Reshaping a nanobody against glyoxalase I

A tryptophan is the only aromatic residue in the patch of glyoxalase I considered here, where it keeps company with prolines, serines and several charged side chains. This protein from Gammaproteobacteria is our target, and the binder is a nanobody of 115 residues. Every structure and every effect on binding below is a computed estimate, and none has been measured.

Target sequence: MKTSDPQENAVKKLLSELEVELRRQNLWESAPPSSHQLSSTEPFCVDTLSLPQWLQWIFIPRIKAIMDGGGVLPSNCEIAPYAEQVLPEVPEYTDRVQNLIEKIDTKLS

Starting nanobody: QVQLVESGGGLVQAGGSLRLSCAASGFSISLYTMYWYRQAPGKEREWVAAIDPDGEYTEYADSVKGRFTISRDNAKNTVYLQMNSLKPEDTAVYYCYVIGDSQYWGQGTQVTVSA

The predicted pose of the binder on its target:
């Protein structure tokens, strides 16, 4: 498979960096959420998942699946404004993860 | 179209064994982590086991560790759950799950463990 698409290459790299940073901050879980948590119809599953959980269990695997299947990547994700609201509890985490999220939003715009 | 079809459920006495299968169609499981969930009567559907695309890494809920083994056969596009030392509390409908471009669930297969 040719991997010369600059957008997809950039997104793959950013998702890998995001996973690494979530693991460093001890925010990457080994056990997946319940089906109720996964079934939320709210944006970012705000009622059932934390933002790190949504990134790990919904967003990252969905974007990878779209790229693997040759589908059209989503646009206008606007994850960064939400992240600024919900990551105040981890200031160092906020800076690093927030920056990665901003780059992802830009590449998906 | 993505489809997950579970089979292998049934009635078994406590201490017995069953092997569940999840046949996937419409996509290749070789690229995805695959999961088993279960739902007991009156309870929420809960996670049971997960296996990464290569089969190198598996995880289990505490309640089934040491008794259940998840495996995959990517050539047959199928995931398995070997359930040993079954207990009445393992009675549930068992579901296969994958997250791809959307969330996909199988129809479920009933496992009933009699005392």
């Amino acid at each position: 498979m040719k991997t010369s698409d600059p957008q997809e290459n950039a997104v793959k790299k950013l998702l890998s960096e995001l996973e690494v940073e979530l693991r460093r901050q001890n925010l990457w879980e080994s056990a997946p959420p319940s089906s109720h948590q996964l079934s939320s119809t709210e944006p970012f599953c705000v009622d059932t998942l934390s933002l790190p959980q949504w990134l790990q269990w919904i967003f990252i695997p969905r974007i990878k699946a779209i790229m693997d299947g040759g589908g059209v990547l989503p646009s206008n994700c606007e994850i960064a404004p939400y992240a600024e609201q919900v990551l105040p509890e981890v200031p160092e985490y906020t800076d690093r993860v927030q920056n990665l999220i901003e780059k992802i939003d830009t590449k998906l715009s | 179209q993505v489809q997950l079809v579970e089979s292998g459920g049934g009635l078994v006495q406590a201490g017995g064994s069953l092997r569940l299968s999840c046949a996937a169609s419409g996509f290749s499981i070789s690229l995805y982590t695959m999961y088993w969930y279960r739902q007991a009567p009156g309870k929420e559907r809960e996670w049971v086991a997960a296996i990464d695309p290569d089969g190198e890494y598996t995880e289990y809920a505490d309640s089934v560790k040491g008794r259940f083994t998840i495996s995959r056969d990517n050539a047959k596009n199928t995931v398995y759950l070997q359930m040993n030392s079954l207990k009445p509390e393992d009675t549930a409908v068992y579901y296969c799950y994958v997250i791809g471009d959307s969330q996909y669930w199988g129809q479920g297969t009933q496992v009933t463990v009699s005392a």

Numbering runs sequentially along each chain, without an antibody scheme. Mutations always belong to the binder, and target residues are marked as such. Each variant is built on and compared with the reference, the best design so far, which at first is the starting nanobody.

According to the prediction, Y35F makes the binder worse at holding the target. In the reference, Y35 of CDR1 rests against the target's P32 and W57. Phenylalanine keeps the ring and drops only the hydroxyl, yet the variant cannot be placed reliably. No hydrogen bond is seen for that hydroxyl, so the contacts leave the loss unexplained.

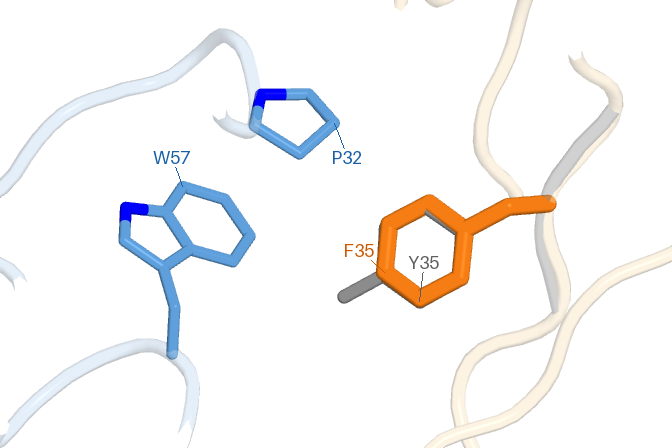
Y35F laid onto the reference pose near target P32 and W57, with the old side chain gray, the new one orange and target residues blue. Dashes in these pictures mark polar contacts in a single prediction; some don't hold up in repeat predictions, and the text doesn't count them.

For Q103N, the predicted effect on binding is unfavorable. Q103 in CDR3 lies against the target's L38 and hydrogen bonds to its backbone. Asparagine offers the same amide on a side chain one carbon shorter, which may leave it out of reach. The variant's pose is uncertain.

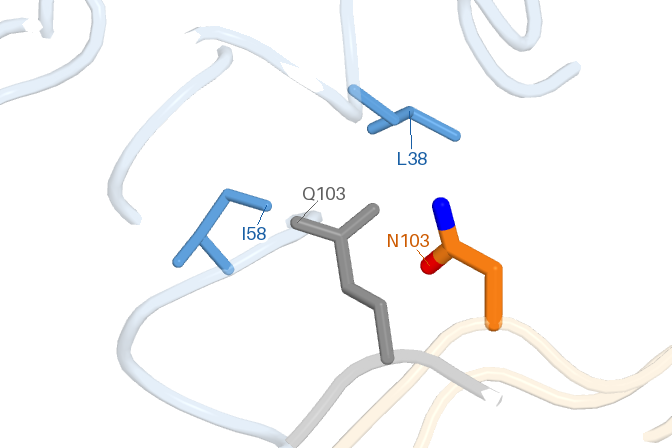
Q103N with target L38 and I58.

The thing to know about D101E is that it is expected to weaken the interaction. D101, also in CDR3, only grazes the target's R62, A65 and I66. A longer acid might seem a way to reach that arginine, but no dependable binding arrangement emerges.

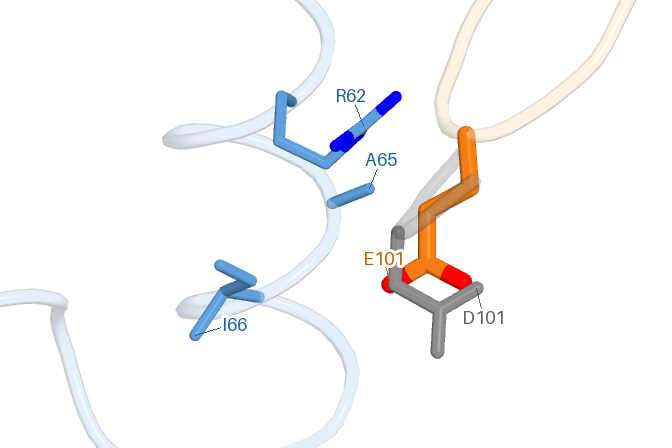
D101E with target R62, A65 and I66.

Set D101F against the reference, and the advantage in predicted binding goes to the reference. An aromatic ring could in principle cover the target's A65 and I66, which the aspartate hardly meets. Instead, the model becomes unsure where the nanobody sits.

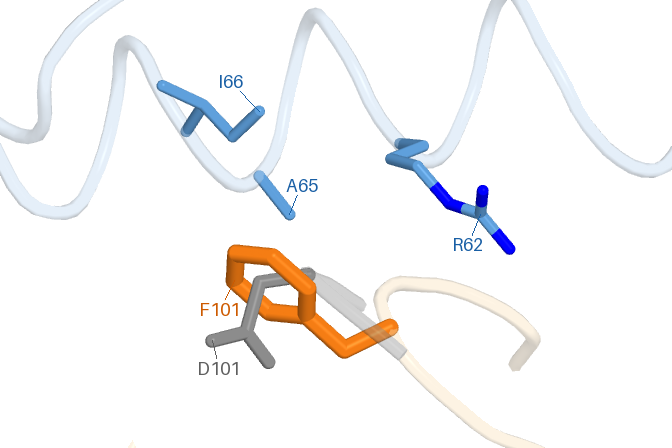
D101F with target R62, A65 and I66.

Judged against the reference, D101K confers diminished binding in the model, again without a settled pose. Lysine would bring a positive charge near the target's R62, but repulsion cannot account for the glutamate and phenylalanine results. Perhaps the short aspartate helps shape CDR3, something its faint contacts would not reveal.

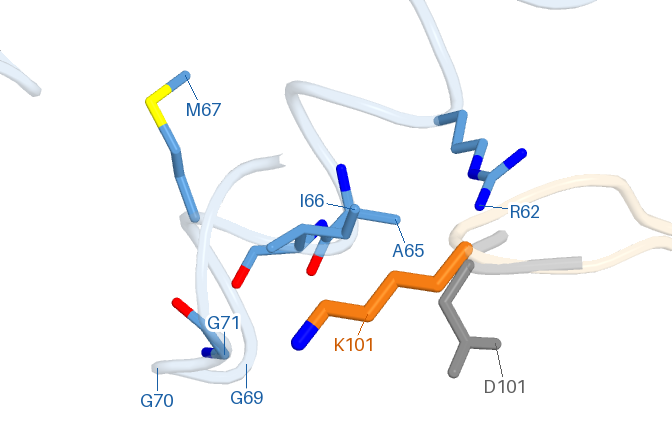
D101K laid onto the reference pose, with target residues including R62, A65 and I66.

By the prediction, S28D+Y57R+G100R makes the binder better at holding the target. Position 28 in CDR1 has no lasting contact before or after. In CDR2, where Y57 had none either, R57 now leans on the target's R23 despite their like charges. In CDR3, G100 merely skimmed the target's P61, R62 and A65, whereas R100 lies against A65.

The nanobody also shifts. Its Y37 and Y97 settle on target P32 and its W47 on target S30, while Y32 leaves target A65, and Y37 gives up target S34 and a hydrogen bond to the backbone of target P33. No single mutation can take the credit, and all three carry forward in the new reference.

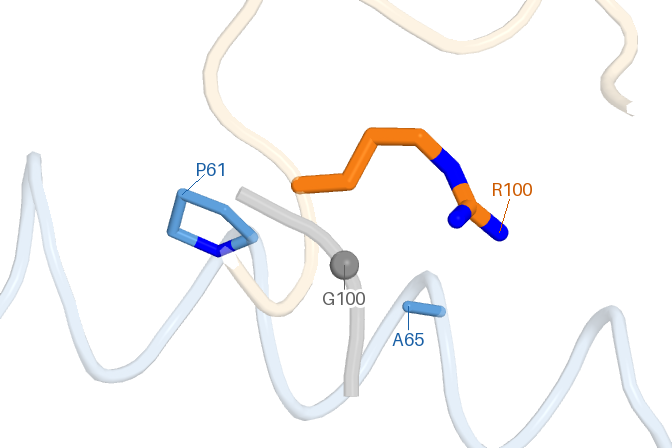
G100R with target P61 and A65.

Q103H has a strongly unfavorable computed effect. In the shifted pose, Q103 hydrogen bonds to the target's S35 and fits against both that serine and L38. Histidine can form hydrogen bonds too, but its ring is bulkier and stiffer, and the pose becomes doubtful. Together with Q103N, this suggests that glutamine's reach and flexibility matter.

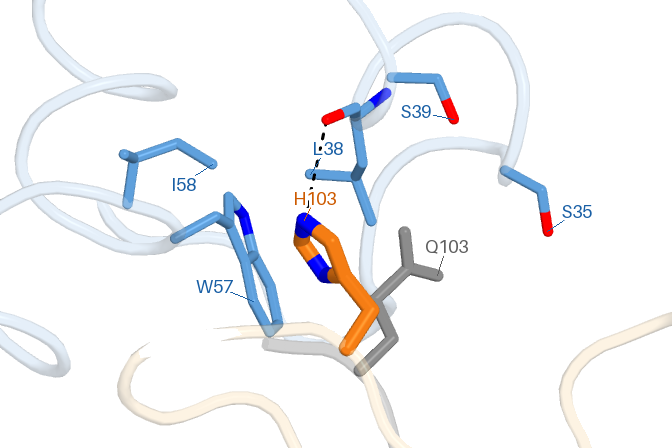
Q103H with target residues including S35, L38 and S39.

The point about Y32N+Y35D+Y97L is that it greatly weakens the predicted interaction. In the reference, Y32 of CDR1 hydrogen bonds to target D68, Y35 covers target P32 and W57, and Y97 of CDR3 also meets that proline. The variant, which has no trustworthy pose, removes all three rings and puts an acid where a nonpolar surface was covered. Any of these changes could be responsible.

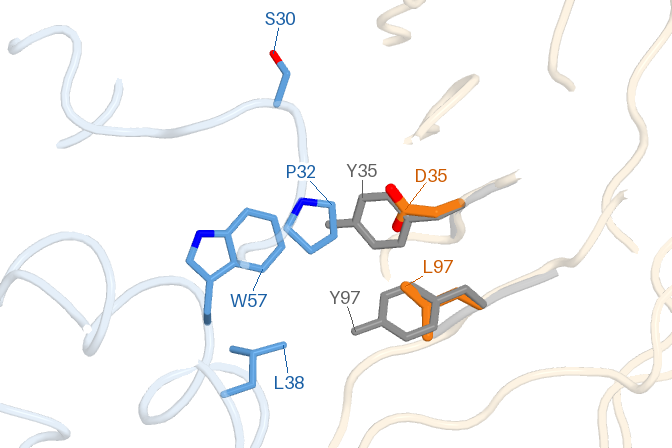
Y35D and Y97L laid onto the reference pose, with target S30, P32, L38 and W57.

Between R100K and the reference, modelled binding favors the reference. Lysine keeps the charge but only brushes the target's P61, R62 and A65, where arginine rested on A65. Nearby, the binder's Y97 and I99 lose their hold on target P32, and I99 also leaves target P61. Positive charge alone seems insufficient, and arginine's longer, flat-ended side chain may help seat the loop.

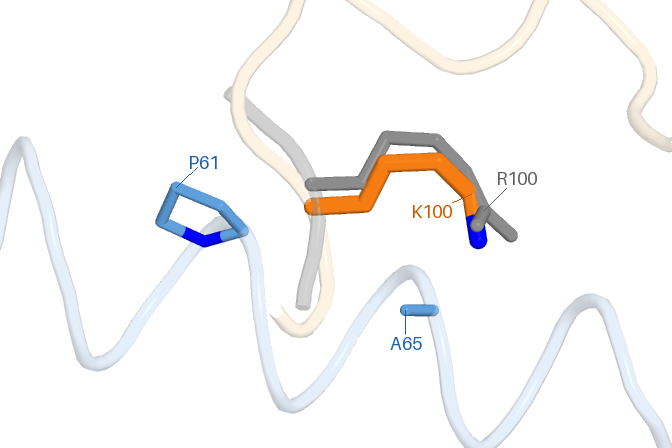
R100K with target P61 and A65.

Compared with the reference, I99Y confers sharply diminished predicted binding. I99 in CDR3 nestles among the target's P32, W57 and P61, a nonpolar setting suited to a compact, branched side chain. Tyrosine is probably too large for the space, and the model finds no convincing placement.

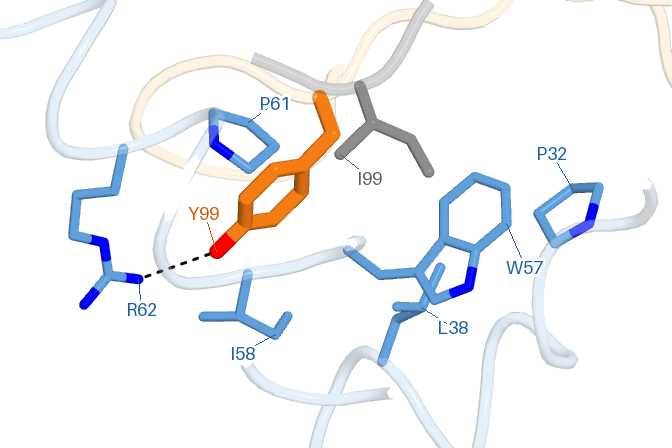
I99Y with target residues including P32, W57 and P61.

According to the model, R100D makes the binder much worse at holding the target. The arginine that lay on target A65 gives way to a short acid, and the pose is no longer dependable. Lost reach would fit the lysine result too, and a negative charge in the neighborhood of target D68 may add to the cost.

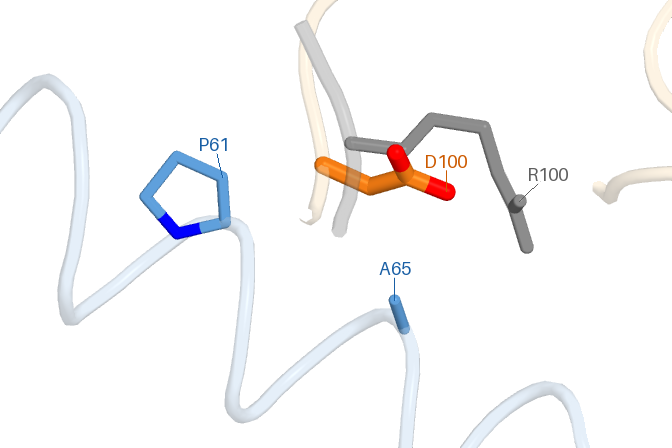
R100D with target P61 and A65.

For Y35R+Y97F+D101T, the forecast for binding is very unfavorable, with no clear pose. Arginine puts a charge where Y35 covered target P32 and W57, phenylalanine strips the hydroxyl from the ring beside target P32, and threonine replaces an aspartate that just skims target P61, R62 and A65. The charge is a plausible culprit, but replacing D101 has been costly before, so the causes cannot be separated.

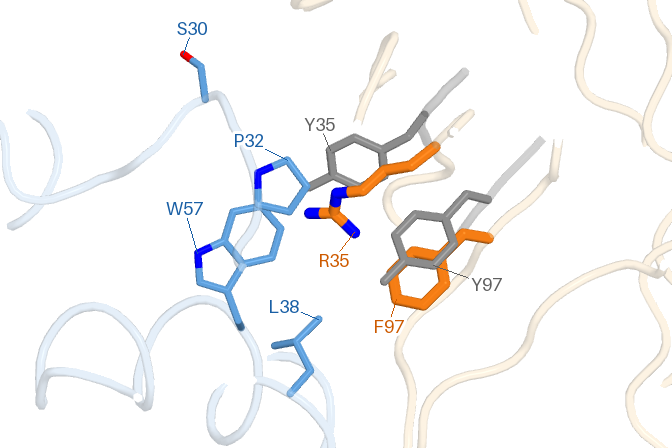
Y35R and Y97F with target S30, P32, L38 and W57.

The thing to know about Y35F, tried now on the reference carrying S28D+Y57R+G100R, is that it greatly strengthens the predicted interaction. F35 covers the target's P32 and W57 just as tyrosine did, and the binder's L31 gains a backbone hydrogen bond to target K64. This same mutation hurt the starting design. Possibly the shifted pose suits a ring without a hydroxyl, although the contacts do not settle why. F35 joins the reference, a reminder that a mutation's value depends on its background.

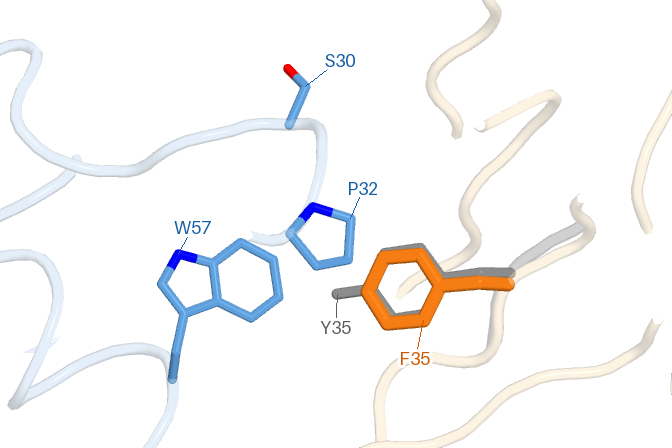
Y35F with target S30, P32 and W57.

Weigh L31W against the reference, and predicted binding gives the variant a large advantage. L31 in CDR1 touches target D68 and makes the backbone hydrogen bond to target K64. Tryptophan keeps that bond and spreads across the target's K12, K64, M67 and D68, while neighboring Y32 comes to rest on target A65 and D68.

The broad indole probably pays by covering methionine and the hydrocarbon stems of the lysines. The gain comes even though the binder's D28 now sits near the like charge of target D68. W31 is carried forward.

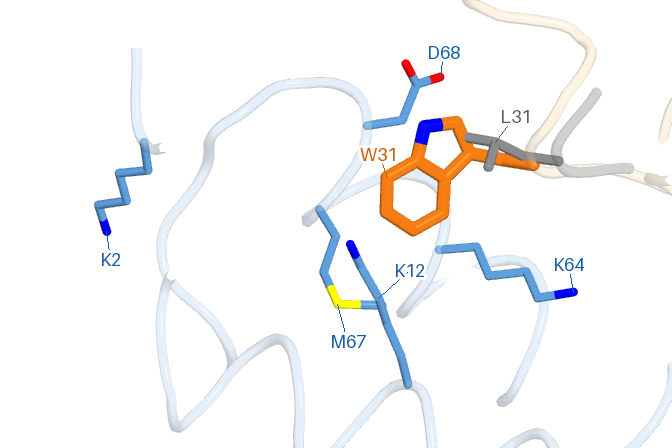
L31W with target residues including K12, K64, M67 and D68.

Judged against the reference, A50R+R57N+R100G confers much poorer computed binding. In CDR2, A50 scarcely met target S30, whereas R50 lies against it and hydrogen bonds to its backbone, but also brings a positive charge near target R23. N57 hardly reaches R23, on which R57 rested. Glycine at 100 forfeits the packing on target A65 and a salt bridge that R100 by now makes with target D68.

Elsewhere, Y32, Y97 and I99 lose contact with target D68, P32 and L38, respectively. The loss fits the earlier results at position 100, though the CDR2 mutations may share the blame.

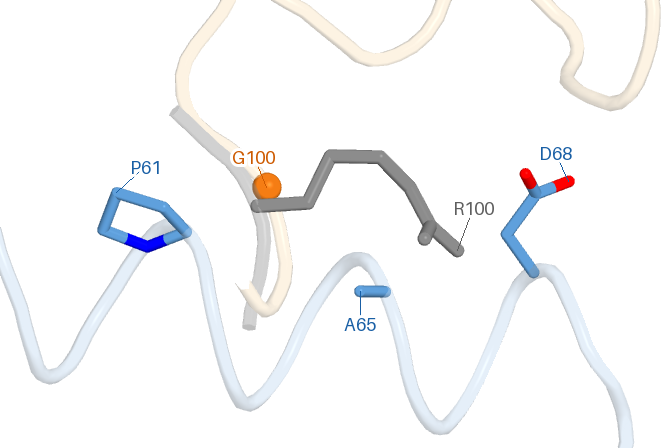
R100G with target P61, A65 and D68.

The prediction is that W31L+F35Y+I99P makes the binder far worse at holding the target, and no reliable pose remains. The first two mutations undo earlier gains, shrinking the ring spread over target K12, K64, M67 and D68 and restoring the hydroxyl near target P32 and W57. Proline replaces an isoleucine touching target P32, L38, W57 and P61, and may also distort CDR3. Its own share of the loss is unknown.

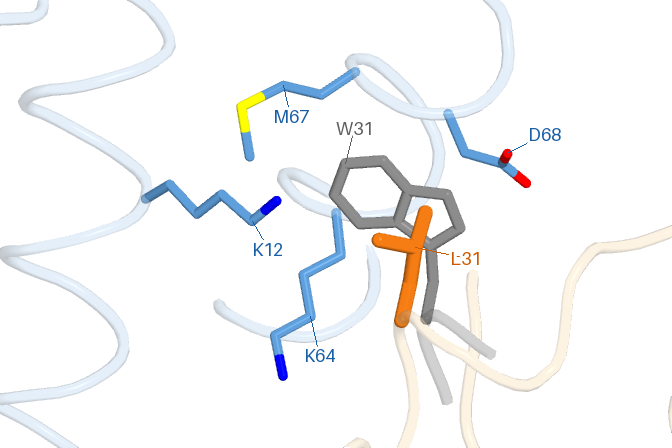
W31L with target K12, K64, M67 and D68.

The best design overall is therefore S28D+L31W+Y35F+Y57R+G100R. It is predicted to bind far better than the starting nanobody, with a confidently modelled interface.

Final nanobody: QVQLVESGGGLVQAGGSLRLSCAASGFDISWYTMFWYRQAPGKEREWVAAIDPDGERTEYADSVKGRFTISRDNAKNTVYLQMNSLKPEDTAVYYCYVIRDSQYWGQGTQVTVSA

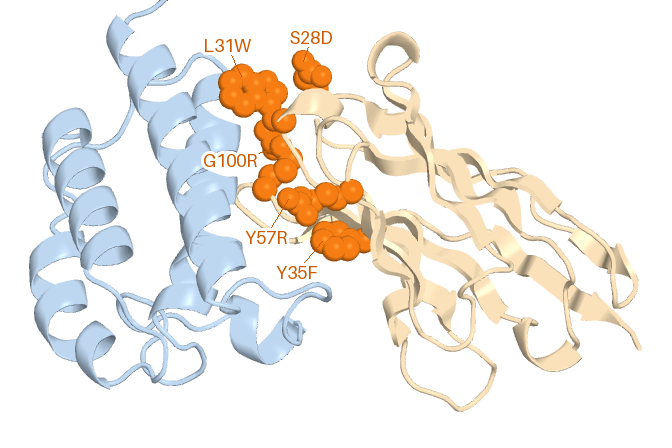
The final complex, with the target pale blue, the binder pale orange and side chains that differ from the start as orange spheres.

What the predictions favor against this target is nonpolar cover over two areas. Around target P32 and W57, that means a compact I99 and, in the final background, phenylalanine at 35, with Y37 and Y97 also on the proline and W47 on target S30 and A31. Along target K64 to D68, it means a broad tryptophan at 31, accompanied by Y32 and R100, which both lie on target A65 and make polar contacts with D68. Glutamine at 103 supplies hydrogen bonds to target S35 and S39, and aspartate is preferred at 101 despite its faint contacts. D28 and R57 are retained, but both sit near like charges and neither was tested alone.

The predictions argue against a large ring at 99, lysine or aspartate at 100, asparagine or histidine at 103, and glutamate, phenylalanine or lysine at 101. Charge at 35 also looks risky, though it was tried only alongside other mutations.